Student: The target is V-type ATP synthase subunit F from Haploplasma modicum.

Target sequence: MKNNESIVCLGHDENALLFNSSGIRGIVVKDRSKLLDEINLLIKNDIKIILISDNFKKEVEEVRNELNGVYPIFLLLPLDGISKDGVEQIRKDVERATGINLF

Starting binder: MSEEEITEEEWKELIEKMKKFSKEFEDSDNPKLNDIAEYMQLSIIDALIKSPPEAQRDILEAFKILYEPFAKILKKLQ

In silico complex, binder last:
Amino acid sequence: MKNNESIVCLGHDENALLFNSSGIRGIVVKDRSKLLDEINLLIKNDIKIILISDNFKKEVEEVRNELNGVYPIFLLLPLDGISKDGVEQIRKDVERATGINLF
Amino acid sequence: MSEEEITEEEWKELIEKMKKFSKEFEDSDNPKLNDIAEYMQLSIIDALIKSPPEAQRDILEAFKILYEPFAKILKKLQ
């Protein structure tokens, strides 16, 4: 089966490697100081979708502020099963934008 | 190809699949699993809303592929 070459998962622990079974290259970045370098390498390699641990939210925001194009798309995921984000606020924002109560 | 807007049927299919995902963990003893599943689903929907059509198709494909490995992460937390 062909791997999905344009989708990569960046996590801070081995849970990122679970994605390899679905053809998504998993990369573990344990040292936060190396994260921006890793993201920039993926951008240079034309990666379209970056699945990334929500632990790295601040770094994602920093990179997105510097980007001028549509890609890459960052999808924040709670890969270690711990999330501190405001789920309720995000839910309200989505419901307001779509007019749909999704959950 | 990727420039076509997501159809109403495609949106309905996405939402139905997300509901099925959430139902797999609805009765779990771990109360955080529903929040974790919802975060993932909202992250996908937020990206779709903010993206032009060419990226929306790539995001849908990513959701189809990430579904199973993300479910494995949640099962480890049960």

All structures and binding effects discussed here are computed predictions, not laboratory measurements.

The first step is Glu38→Gln, Ala62→Phe and Pro69→Leu in the binder. On the target, Glu38 contacts Val87 and Phe103 and salt-bridges Arg91, Ala62 touches Ile49, and Pro69 rests against Phe19 and Ser22. How is recognition affected?

Tutor: Predicted recognition suffers badly, so the starting design remains the incumbent, our best so far. Phe62 reaches target Ile7, Leu51 and Leu75, but Gln38 loses the salt bridge and Leu69 leaves target Phe19. Those losses may outweigh the added hydrophobic contact.

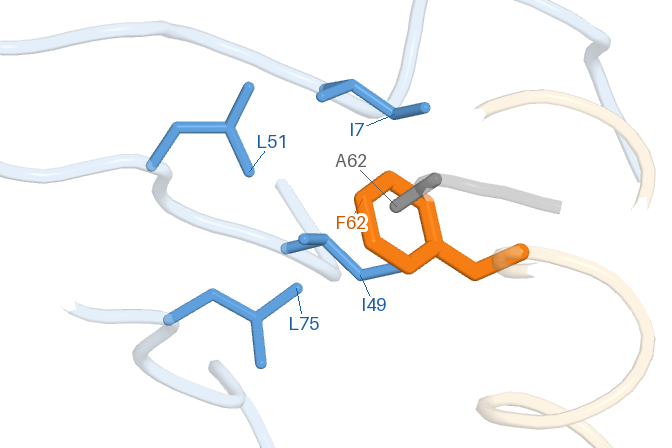
Ala62→Phe, with the old side chain gray, the new one orange, and target Ile7, Ile49, Leu51 and Leu75 blue. Dashes in these pictures mark polar contacts in a single prediction; the discussion ignores those that don't recur across predictions.

Student: Any binding benefit from Tyr39→His, Asp58→Leu and Pro69→His? Tyr39 spans target Asp54, Leu76, Pro78, Ser83 and Val87, while Asp58 salt-bridges target Lys48 and hydrogen-bonds to Tyr71.

Tutor: None. The set is a large predicted liability. His39 loses target Ser83 and Val87, and Leu58 gives up both polar bonds. His69 gains a hydrogen bond to target Ser22, apparently too little compensation.

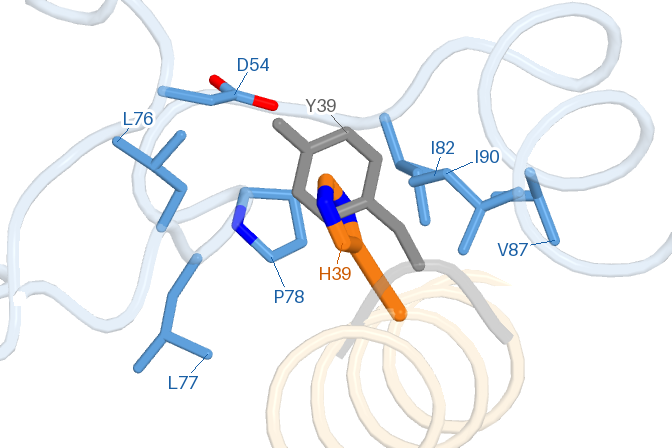
Tyr39→His near target Asp54, Leu77, Pro78 and Val87.

Student: How would Tyr39→Gln, Asp58→Leu and Glu61→Lys change the interaction? The same tyrosine and aspartate go, along with a glutamate that has no steady target contact.

Tutor: They are predicted to strengthen it, and all three enter the incumbent. Gln39 keeps target Pro78 and Val87 and hydrogen-bonds to the Lys84 backbone. Leu58 lies against target Lys48 and Tyr71, and Lys61 stays free. A flexible amide may suit the target loop better than a ring, though no substitution is isolated here.

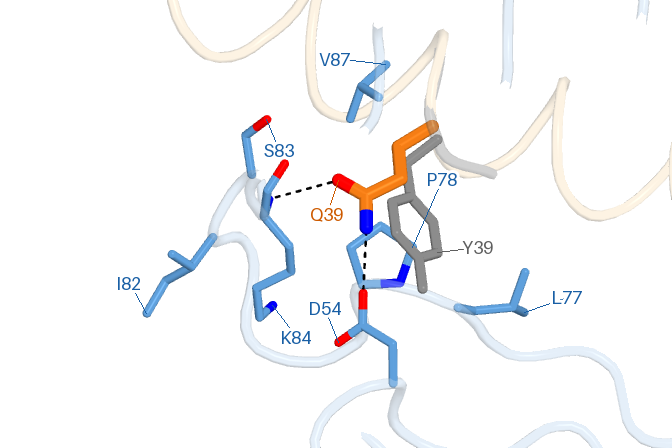
Tyr39→Gln beside target Pro78, Ser83, Lys84 and Val87.

Student: True or false: Ser22→Asn with Ser51→Glu strengthens binding. These binder serines only graze target Phe103 and Ile73, respectively.

Tutor: True, predicted binding improves, and both join the incumbent. Asn22 now sits against target Phe103, and Glu51 against target Ile73. Binder Met18, Asn34 and Gln41 also gain contacts with the target's tail. The longer side chains plausibly close gaps, but their shares can't be separated.

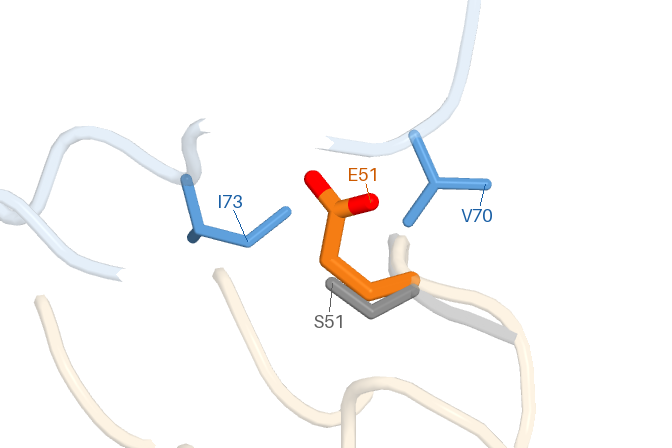
Ser51→Glu with target Val70 and Ile73.

Student: What do Gln39→His, Ser43→Thr and Pro69→His do to recognition? In this incumbent, Gln39 hydrogen-bonds to target Ser83 and Lys84, Ser43 to the target's Leu76 backbone, and Pro69 touches target Leu18, Phe19 and Ser22.

Tutor: Modelled recognition suffers greatly. Thr43 keeps its bond and His69 adds one to target Ser22, but His39 trades the glutamine's bonds for one to target Leu76. Either histidine could be responsible.

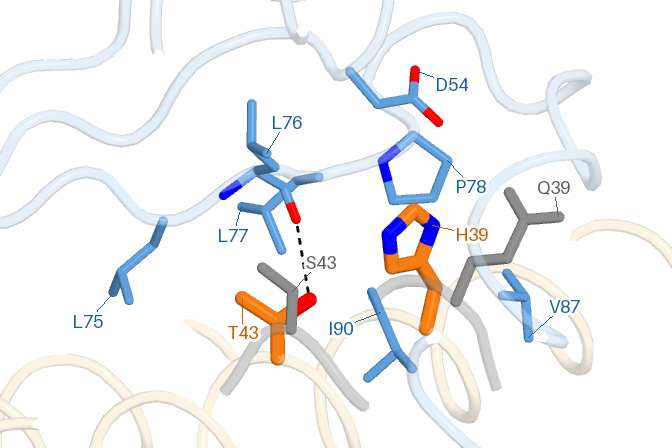
Gln39→His and Ser43→Thr near target Asp54, Leu75, Leu76 and Pro78.

Student: Any benefit from Asp35→Leu with Gln39→His and Pro69→His? Asp35 just brushes target Ser83.

Tutor: None, they are a heavy predicted liability. Leu35 finds target Ile82, but His39 again drops the glutamine's bonds, and binder Ile36 loses target Gly81 and Ser83. A looser hold on that loop may add to the cost of replacing proline.

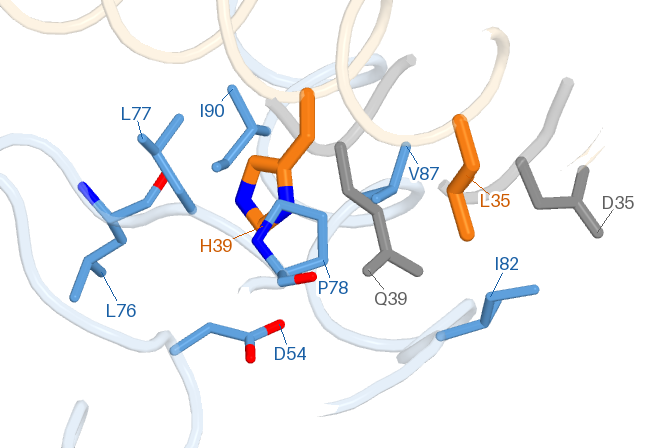
Gln39→His and Asp35→Leu with target Asp54, Leu76, Pro78 and Ile82.

Student: How would Met18→Lys, Met40→Ile and Pro69→Arg change the interaction? The methionines touch target Leu102 and Leu77, respectively, and the proline meets the helix around target Phe19.

Tutor: They would be expected to weaken it severely. No reliable bound arrangement emerges, so contacts can't explain it. Placing charges against hydrophobic residues is one possible cause.

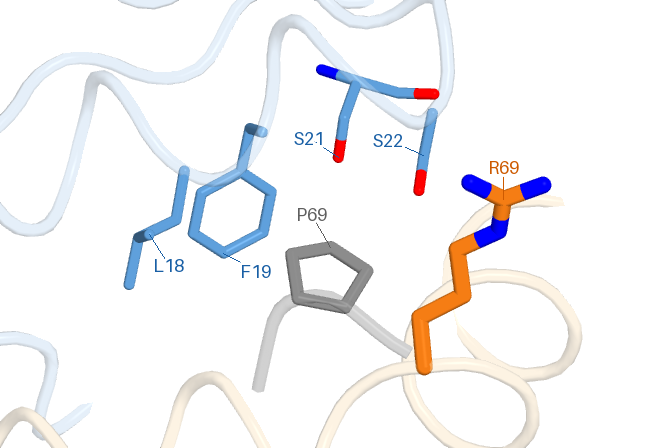
Pro69→Arg, laid onto the incumbent's pose, by target Leu18, Phe19 and Ser22.

Student: True or false: Asp35→Leu and Pro69→His, beside target Ser83 and Phe19 respectively, strengthen binding when Gln39 stays.

Tutor: False; predicted binding gets much weaker. Leu35 meets target Pro78 and Gly81, and His69 hydrogen-bonds to target Ser22 and the Leu18 backbone. The drop therefore doesn't need His39, which turns suspicion toward His69.

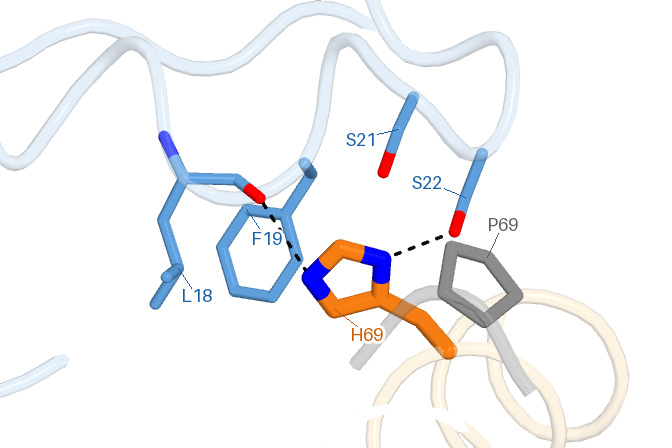
Pro69→His near target Leu18, Phe19 and Ser22, with the old binder laid onto the new pose.

Student: Help me understand how Asp35→Leu with Ile65→Leu affects recognition. Asp35 skims target Ser83, and Ile65 contacts target Asn4, Ser22 and Ile24.

Tutor: Predicted recognition looks essentially the same, so the incumbent stays. Leu35 hardly engages, while Leu65 keeps target Asn4 and Ile24 and makes a backbone hydrogen bond to Ser22. Both leucines seem tolerated, further implicating His69 in the previous step.

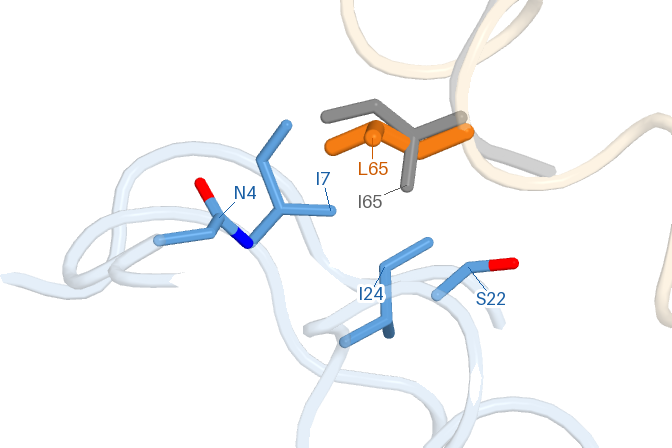
Ile65→Leu among target Asn4, Ile7, Ser22 and Ile24.

Student: Any benefit from Trp11→Phe, Ile65→Leu and Ile73→Gln? Trp11 touches target Ile100, and binder Ile73 touches target Asn15 and Leu79.

Tutor: None, the set is a predicted liability. Phe11 has no steady contact, and Gln73 exchanges its partners for target Leu18. Since Leu65 appears tolerated, lost hydrophobic packing at 11 or 73 is the likelier cause.

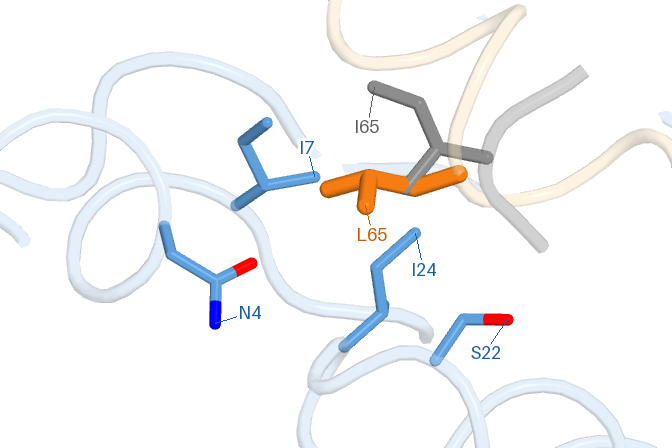
Ile65→Leu with target Asn4, Ile7, Ser22 and Ile24.

Student: How would Ser43→Thr and Glu68→Lys change the interaction? Ser43 bonds to the target's Leu76 backbone, and Glu68 scarcely reaches target Ser22.

Tutor: By prediction, they likely wouldn't change it, and neither is kept. Thr43 preserves the bond and adds contact with target Leu75 and Leu77, while Lys68 remains peripheral. The shared hydroxyl is probably what matters at 43.

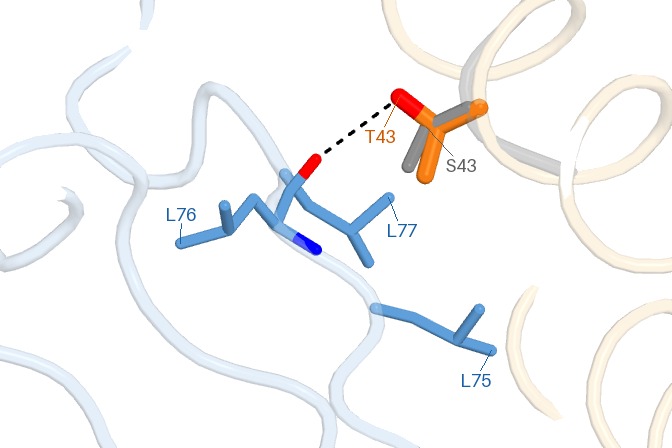
Ser43→Thr against target Leu75, Leu76 and Leu77.

Student: True or false: Ser43→Thr with Pro69→His, at those same contacts on target Leu76 and the Phe19 helix, strengthens binding.

Tutor: False; computed binding gets far weaker. Thr43 holds its bond and His69 keeps the proline's partners, yet binder Trp11, Met18 and Asn22 lose the target's tail. With threonine apparently tolerated, replacing proline may alter the binder's helix and how the whole binder sits.

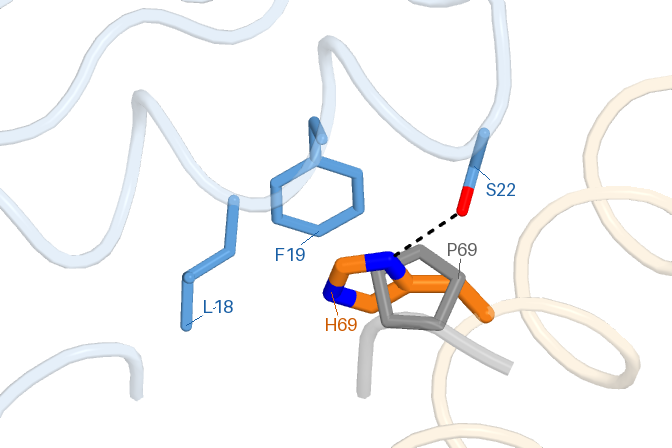
Pro69→His against target Leu18, Phe19 and Ser22.

Student: I wonder how Ile36→Lys, Asp46→Leu and Pro69→His affect recognition. Ile36 nestles among target Pro78, Gly81, Ile82 and Ser83, while Asp46 grazes target Ile90 and Val94.

Tutor: Recognition is predicted to suffer sharply. Lys36 swaps that packing for hydrogen bonds to the target backbone at Pro78 and Leu79, Leu46 stays marginal, and His69 retains only target Ser22. Lost packing may contribute, but His69 obscures the lysine's own effect.

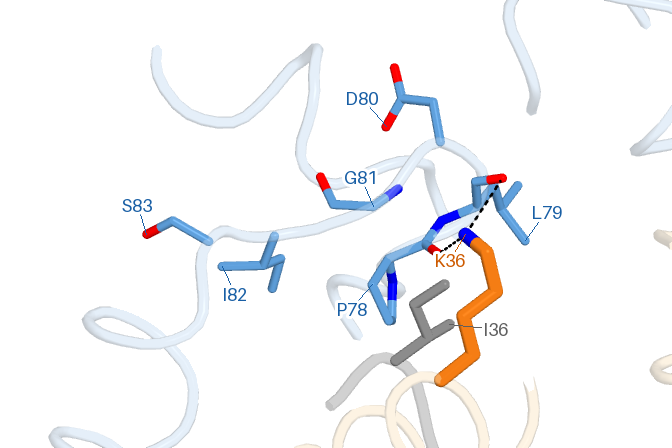
Ile36→Lys beside the target loop from Pro78 to Ser83.

Student: Any benefit from Asn22→Ala, Glu54→Leu and Lys61→Ile? Asn22 leans on target Phe103, while the other two only brush target Tyr71 and Asn4.

Tutor: None. They are a major predicted liability. Leu54 adds little and Ile61 reaches target Asn3, but Ala22 almost loses target Phe103, and binder Met18, Asn34 and Gln41 release the tail. That suggests Asn22 supports this patch, although the other substitutions may also cost something.

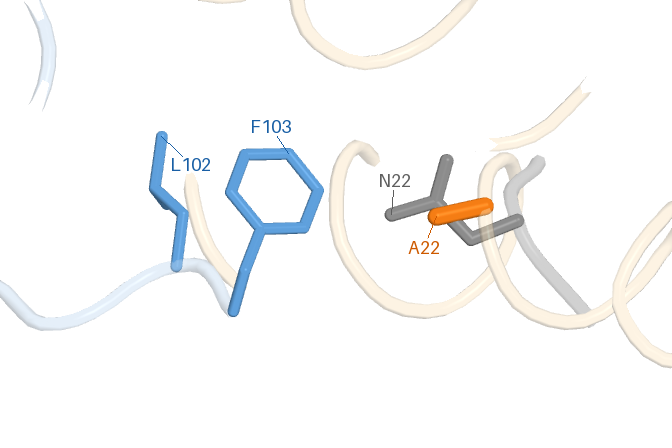
Asn22→Ala with target Leu102 and Phe103.

Student: How would Gln39→Arg, Leu42→Phe and Leu77→Met change the interaction? Gln39 bonds to target Ser83 and Lys84, Leu42 touches target Arg91 and Val94, and binder Leu77 meets target Gly81.

Tutor: They would weaken it in the model. Arg39 salt-bridges target Asp54 but loses the loop bonds. Phe42 adds target Ile90 and Leu102, and Met77 keeps its partner. Perhaps the salt bridge can't replace those bonds, or the ring fits poorly.

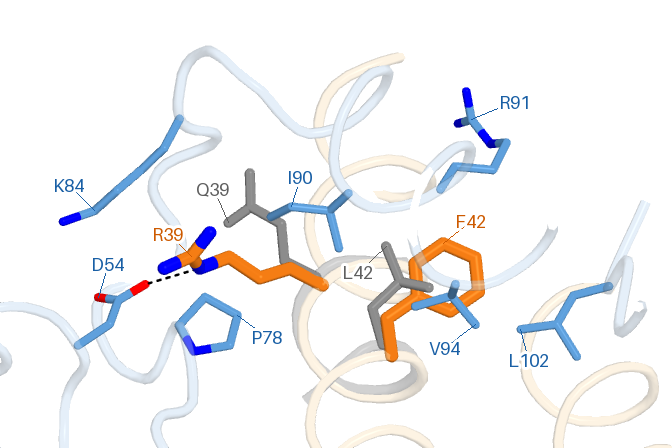
Gln39→Arg and Leu42→Phe near target Asp54, Pro78, Arg91 and Val94.

Student: True or false: Met40→Gln, Glu51→Asp and Pro69→Phe strengthen binding. The old residues touch target Leu77, Ile73 and the Phe19 helix, respectively.

Tutor: False; predicted binding gets far weaker, with no trustworthy complex to inspect. The other such case also replaces Met40 and Pro69, hinting that losing both is especially disruptive.

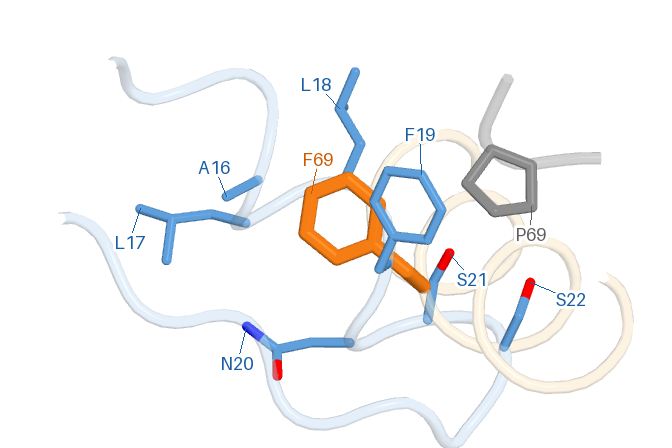
Pro69→Phe, laid onto the incumbent's pose, beside target Ala16 through Ser22.

Student: What happens to recognition with Glu68→Lys and Pro69→His? Both old residues adjoin target Ser22, the glutamate only faintly.

Tutor: Predicted recognition suffers greatly. Lys68 has no steady partner, and His69 bonds to target Leu18 and Ser22, while binder Trp11 and Asn34 lose the target's tail. Lys68 seems harmless alongside Thr43, so losing proline is again the probable cause.

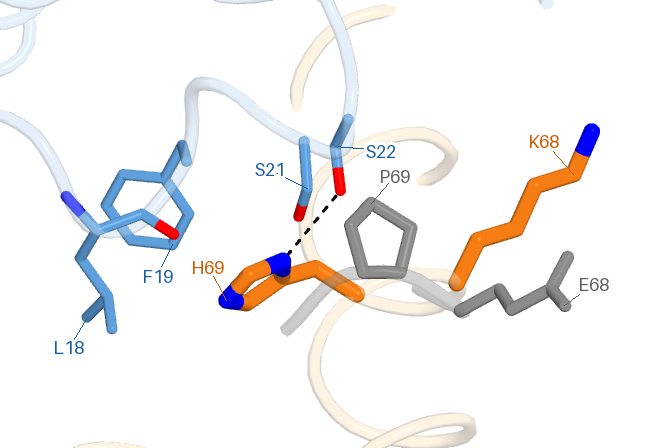
Pro69→His and Glu68→Lys near target Leu18, Phe19 and Ser22, with the old binder laid onto the new pose.

Student: Any benefit from Ile49→Asn, Ala55→Ile and Leu66→Phe? Binder Ile49 touches target Thr98, Ala55 touches target Tyr71 and Ile73, and Leu66 touches target Phe19 and Leu51.

Tutor: None, they are a predicted liability. Asn49 keeps its partner, Ile55 adds target Val70 and Phe66 adds target Leu77. However, binder Glu51 and Pro52 lose target Ile73 and Val70, so extra bulk may displace the binder's loop.

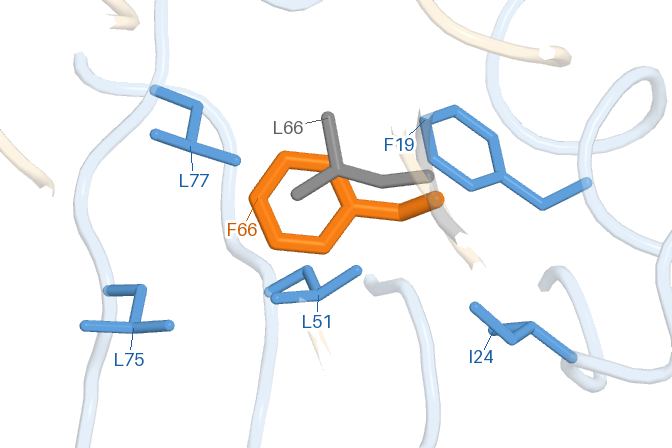
Leu66→Phe among target Phe19, Leu51, Leu75 and Leu77.

Student: How would Lys61→Arg, Phe70→Trp and Ile73→Leu change the interaction? Lys61 grazes target Asn4, Phe70 covers target Pro78 and Leu79, and binder Ile73 meets target Asn15 and Leu79.

Tutor: They are expected to weaken it. Arg61 remains marginal and Trp70 loses target Leu79. Leu73 gains target Leu18 as binder Pro69 and Lys72 lose it, suggesting that the new shapes disturb a close fit.

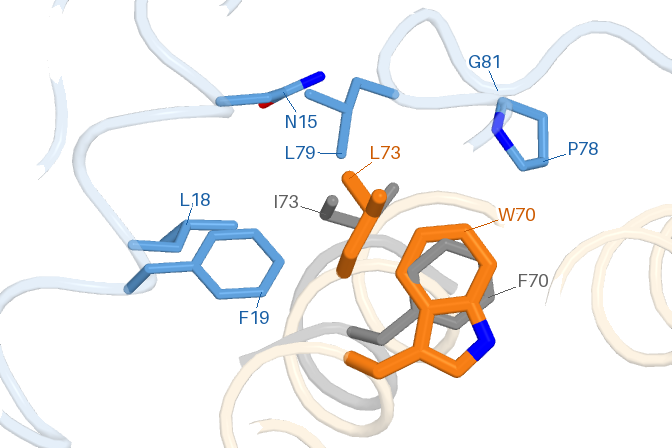
Ile73→Leu and Phe70→Trp near target Asn15, Leu18, Pro78 and Leu79.

Student: Which design is best overall?

Tutor: The incumbent from the fourth step, predicted to bind better than the start. It carries Ser22→Asn, Tyr39→Gln, Ser51→Glu, Asp58→Leu and Glu61→Lys.

Its sequence: MSEEEITEEEWKELIEKMKKFNKEFEDSDNPKLNDIAEQMQLSIIDALIKEPPEAQRLILKAFKILYEPFAKILKKLQ

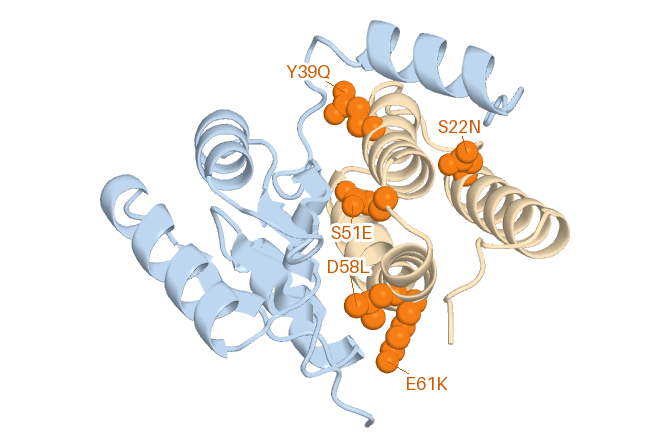
The final complex, with the target pale blue, the binder pale orange and side chains that differ from the start as orange spheres.

Student: So what does this target want from a binder?

Tutor: The predictions favor a closely fitted hydrophobic face: binder Ile36, Met40 and Phe70 along target Leu77 to Ser83, binder Leu42 and Ile45 at target Val94, and binder Leu66 and Pro69 at target Phe19. They also favor holding the target's tail with Trp11, Met18 and Asn22, and reaching target Ile73 with Glu51. For hydrogen bonds, they favor glutamine at binder 39, facing target Ser83 and Lys84, and accept either serine or threonine at 43, facing the target's Leu76 backbone.

Because substitutions come in groups, these preferences are inferences. The firmest is to keep Pro69, since every design without it fares far worse, even with new hydrogen bonds. The predictions also discourage the combinations that shrink binder 11 or 22, or enlarge 42, 55, 62, 66 or 70.